The target surface covered by this nanobody combines the extended start of the chain, the end of a helix with the loop that follows it, and parts of several neighbouring strands. It belongs to a DUF35 domain-containing protein from Burkholderiales.

Target sequence: MPEKDILAAPVAAGPEQTYFQYLDAGEWRVPRCRGCGKMVFYPRIACTACGATAFDWIAPSGLGTVYSTTTMRRPAQAGGDRNLCLVDLDEGFRMMSRIKCADPGAPKIGDRVKANLHREAHKNLVVFTLAESAA

Starting nanobody: EVQLVESGGGLVQAGGSLRLSCAASGSYSLGYASRWYRQAPGKQRELVASINNVFGANYVDSVKGRFTISRDNAENTLYLQMNSLKPEDTAVYYCWDEASRDPTVSYWGQGTQVTVSS

Numbering runs sequentially along each chain, without antibody conventions. Every structure and binding effect described here comes from computation, not experiment. Each candidate is made from, and compared with, the best design so far, called the template.

The first candidate combines A57P in CDR2 with S106G in CDR3, replacing residues that make no steady contact with the target. It outperforms the starting design in silico and becomes the template, carrying both changes forward. P57 also lacks a steady contact, but G106 forms a backbone-to-backbone hydrogen bond with target E3. Glycine's flexibility may permit this pairing, while proline may stiffen CDR2; their contributions cannot be separated.

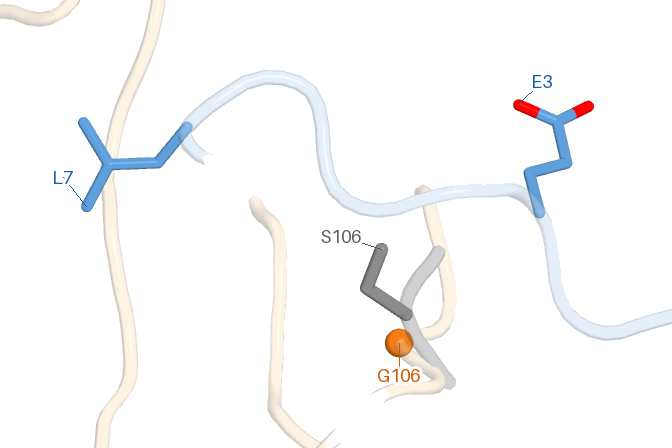
S106G near target E3 and L7, with the old side chain gray, the new one orange and target residues blue. Only one of the repeated predictions is pictured each time, with dashes for its possible hydrogen bonds; the text goes by what most predictions agree on, which may be fewer bonds.

Next come A33K in CDR1 and V105A in CDR3. A33 rests against target E27, and V105 against target P2. The predicted effect is strongly negative, and no reliable binding arrangement emerges. Lysine might seem a natural partner for E27, but it may not fit in alanine's space, and target R29 is nearby. Trimming the valine could also be responsible.

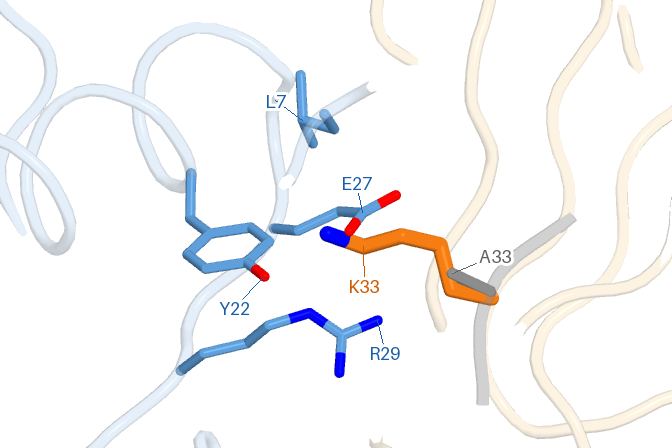
A33K laid onto the template's pose, with target L7, Y22, E27 and R29.

Another candidate pairs N58K with V105S. In CDR2, N58 lies against target A25 and G26 and hydrogen-bonds to the A25 backbone, while V105 touches target P2. This pair underperforms in silico. K58 keeps the packing without the hydrogen bond, and S105 makes no steady contact. Binder Y107 and W108 also let go of target P2 and E3, respectively. Either site could account for the decline.

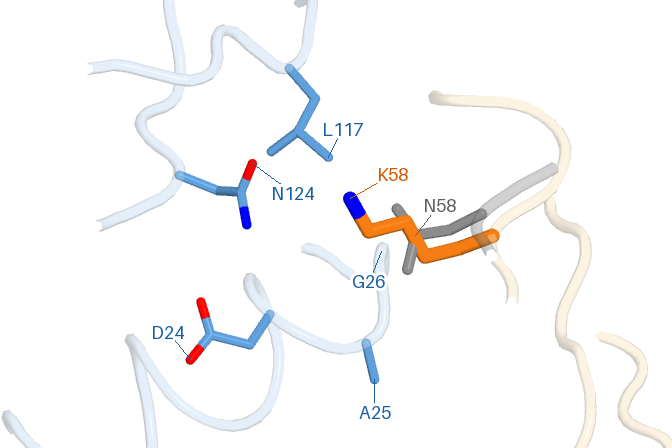
N58K beside target D24, A25, G26, L117 and N124.

V54Y enlarges a CDR2 residue that only grazes target P60, S61 and G62, while Y107F removes the hydroxyl from a CDR3 ring lying on target M1 and P2. Together they are predicted to destabilize the complex severely. The binder cannot be placed with confidence, so crowding at 54 and loss of the hydroxyl both remain possible causes.

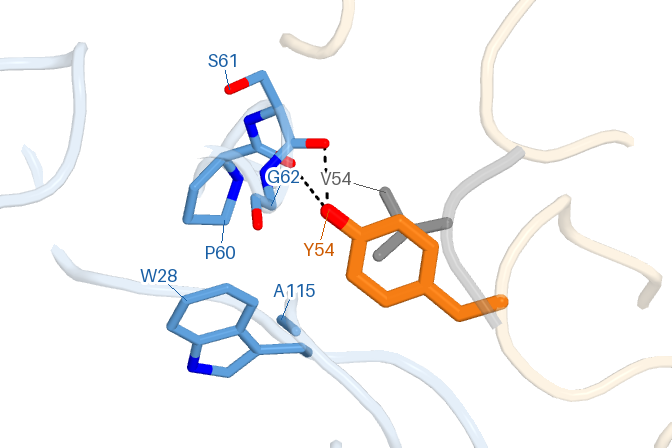
V54Y with target W28, P60, S61, G62 and A115.

N58Y, on its own, replaces the asparagine that hydrogen-bonds to the target's A25 backbone. Its predicted effect is negative. Tyrosine bonds to the backbone of target D24 instead and packs against D24, A25, G26 and L117, so broader contact need not help. Both lysine and tyrosine give up the bond to A25, suggesting that a compact amide suits this spot.

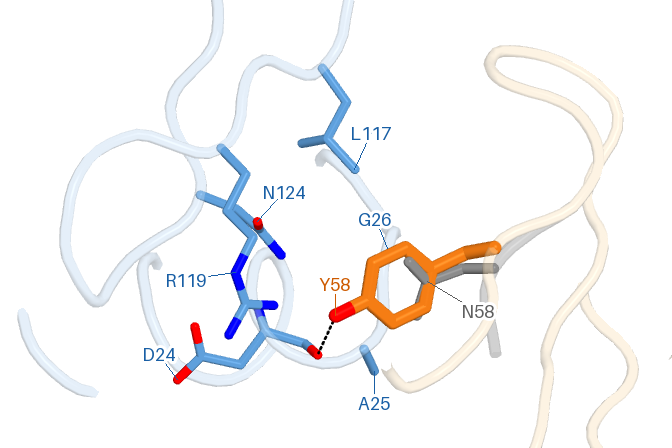
N58Y among target D24, A25, G26, L117, R119 and N124.

With S50R, a long, positive side chain replaces the CDR2 serine that hydrogen-bonds to target E27. The candidate underperforms badly in silico and yields no trustworthy pose. Although its charge complements E27, arginine probably needs more room than this site offers.

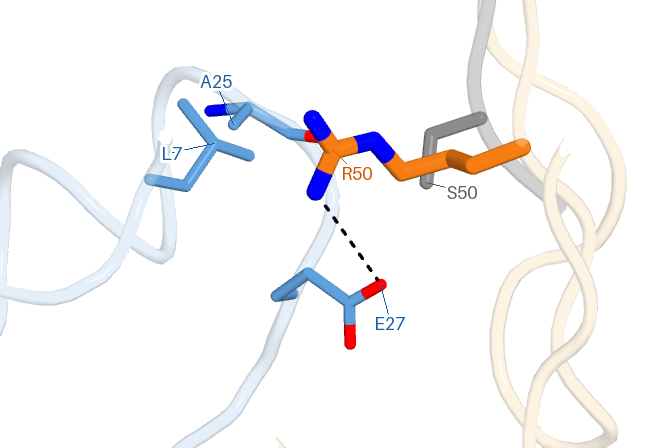
S50R facing target L7, A25 and E27.

R35T changes a CDR1 arginine that forms salt bridges with target D5 and E27 and packs against L7, while sitting close to the like charge of target R29. The predicted effect is heavily negative, with no dependable placement of the binder. Short, neutral threonine cannot replace those salt bridges, which likely outweigh any repulsion from R29.

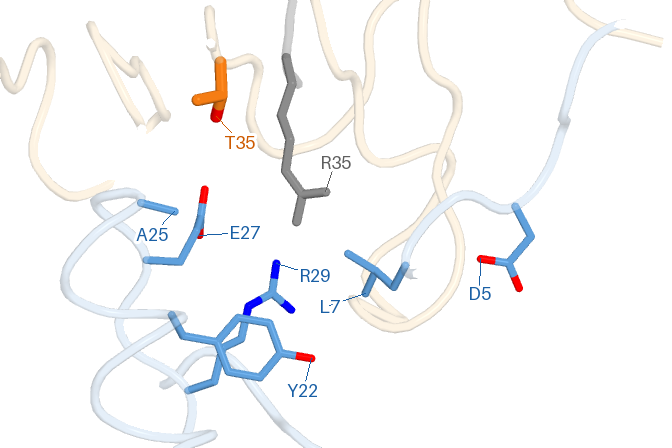
R35T with target D5, L7, Y22, A25, E27 and R29.

The next candidate carries Y32F and N52H. In CDR1, Y32 lies against target R29 and A59; in CDR2, N52 hydrogen-bonds to the backbone of target G26. The pair is predicted to destabilize the complex greatly, leaving its geometry uncertain. Phenylalanine lacks tyrosine's hydroxyl, and histidine differs from asparagine in bulk and bonding geometry. Either difference may matter.

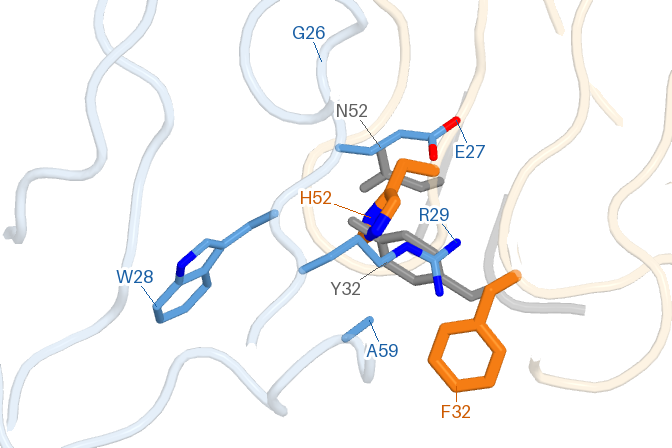
Y32F and N52H near target G26, E27, W28, R29 and A59.

F55L and G106K alter separate parts of the interface. The CDR2 ring of F55 nestles among target W28, A115, N116, L117 and V126, while G106 pairs with the target's E3 backbone. In silico, this candidate underperforms by a wide margin and has no credible pose. Leucine may fill the largely hydrophobic patch less well, or lysine may disturb the backbone pairing.

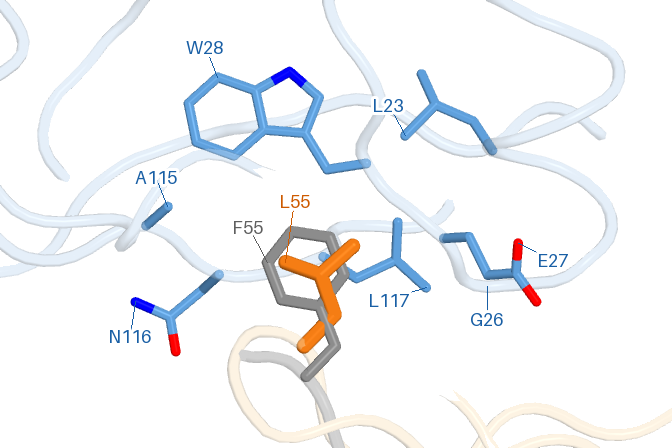
F55L with target L23, G26, E27, W28, A115, N116 and L117.

Y32P exchanges the tyrosine resting on target R29 and A59 for proline. Here the predicted effect is sharply negative, and the binding arrangement is unresolved. Proline removes the aromatic face and constrains the backbone, either of which could upset CDR1. Taken with the candidate containing Y32F, this suggests a preference for tyrosine without isolating the role of its hydroxyl.

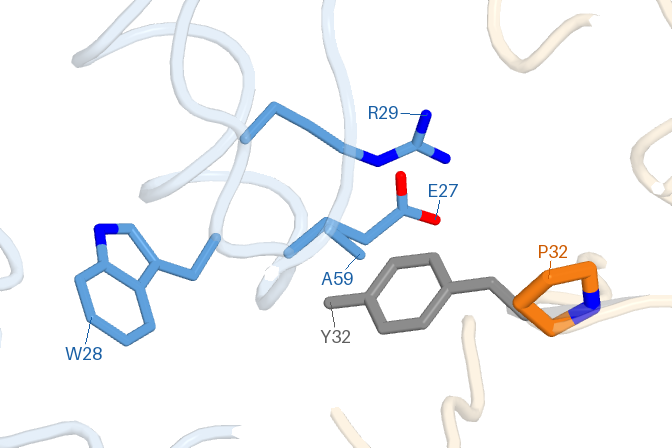
Y32P beside target E27, W28, R29 and A59.

In CDR3, T104I replaces a threonine that just brushes target D5 and D56. The predicted effect is roughly neutral, and the template stays. I104 packs against target D5, Y22 and R29 and forms a backbone hydrogen bond with D5. Elsewhere, binder R101 bonds to the target's A59 backbone, while binder K64 approaches the like charge of target R119. Gains and costs may cancel.

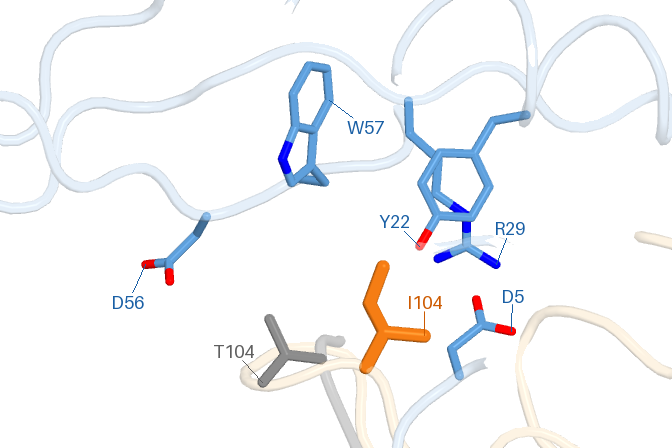
T104I with target D5, Y22, R29, D56 and W57.

W96V shrinks a tryptophan at the base of CDR3 that packs against target D5. This is predicted to destabilize the complex drastically, and no convincing pose is found. Valine probably cannot reach as far, and the large ring may also support the nanobody's own loop.

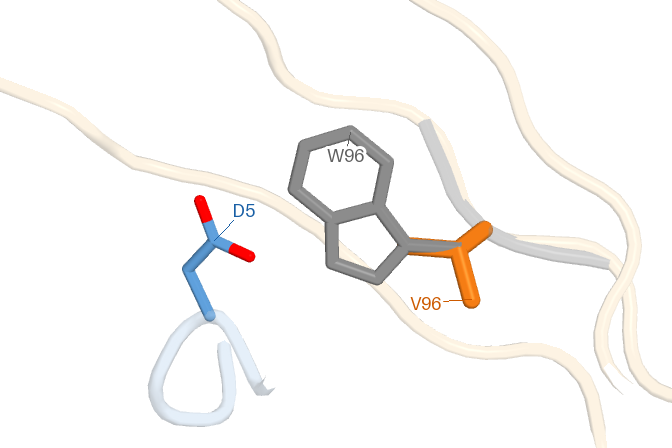
W96V laid onto the template's pose, beside target D5.

L30R puts arginine at a CDR1 position with no steady target contact. The candidate outperforms the template in silico and replaces it. R30 makes no steady contact either, so the contacts do not explain the gain. An exposed site may simply suit a charged side chain better than leucine.

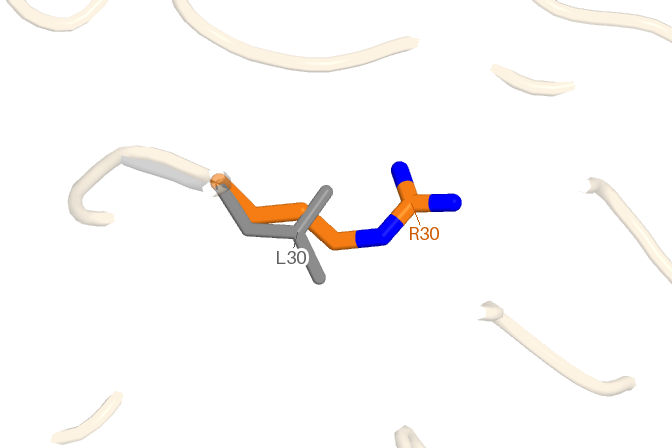
L30R, with no target residue close enough to be drawn.

P103Q replaces a CDR3 proline in only glancing contact with target D5, R29 and W57. The change is predicted to stabilize the complex and is carried forward. Q103 itself only skims target D56, but its neighbours engage. Binder D102 gains a salt bridge and a backbone hydrogen bond to target R32, and binder T104 packs against D56. Removing proline's constraint plausibly lets the loop settle into these contacts.

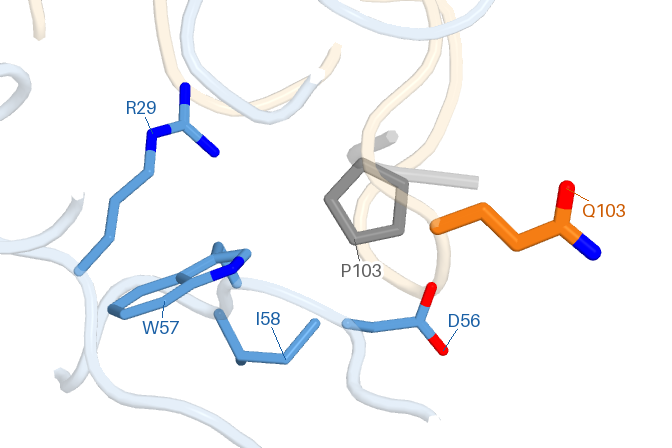
P103Q near target R29, D56, W57 and I58.

Y107A removes the CDR3 ring that covers target M1 and P2. It underperforms in silico, so tyrosine is retained. Alanine makes no steady contact, and the losses spread: binder A99 leaves target P2, while D102 and T104 lose their backbone hydrogen bonds to target R32 and D5, respectively. Tyrosine seems to help hold CDR3 against the start of the target chain.

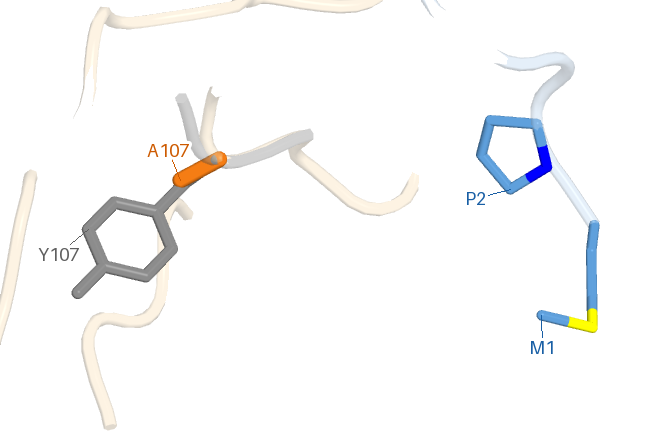
Y107A beside target M1 and P2.

The best design overall carries L30R, A57P, P103Q and S106G. It far outperforms the starting nanobody in silico, and its interface is predicted with confidence.

Final sequence: EVQLVESGGGLVQAGGSLRLSCAASGSYSRGYASRWYRQAPGKQRELVASINNVFGPNYVDSVKGRFTISRDNAENTLYLQMNSLKPEDTAVYYCWDEASRDQTVGYWGQGTQVTVSS

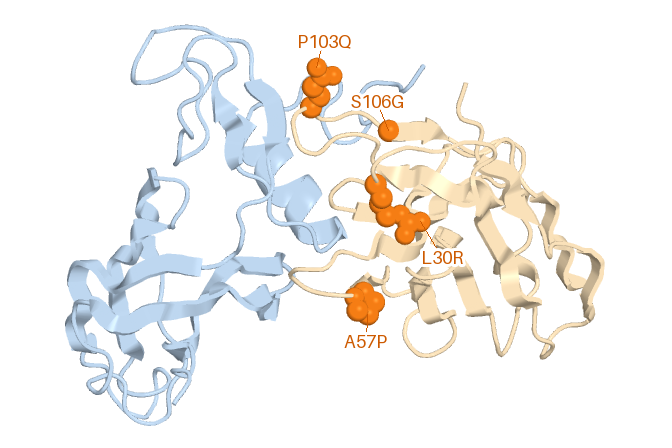
The final complex, with the target pale blue, the binder pale orange and side chains that differ from the start as orange spheres.

Against this target, the predictions favor a binder with arginine at 35 to bridge target D5 and E27, small serine at 50 to bond with E27, and asparagine at 58 to meet the backbone around A25. Binder aromatics also carry the interface: Y32 against target R29 and A59, W96 against D5, and Y107 against M1 and P2. Keeping binder A33, N52, V54, F55 and V105 looks prudent, though each was changed only alongside another residue.

The predictions also favor a CDR3 that can conform to the target, with glutamine rather than proline at 103, D102 paired with target R32 and, more tentatively, glycine at 106 beside the E3 backbone. Away from the contacts, they prefer arginine to leucine at 30. They argue against forcing long side chains toward target E27 for charge alone, shrinking the aromatic anchors, or assuming that more contact means a better design.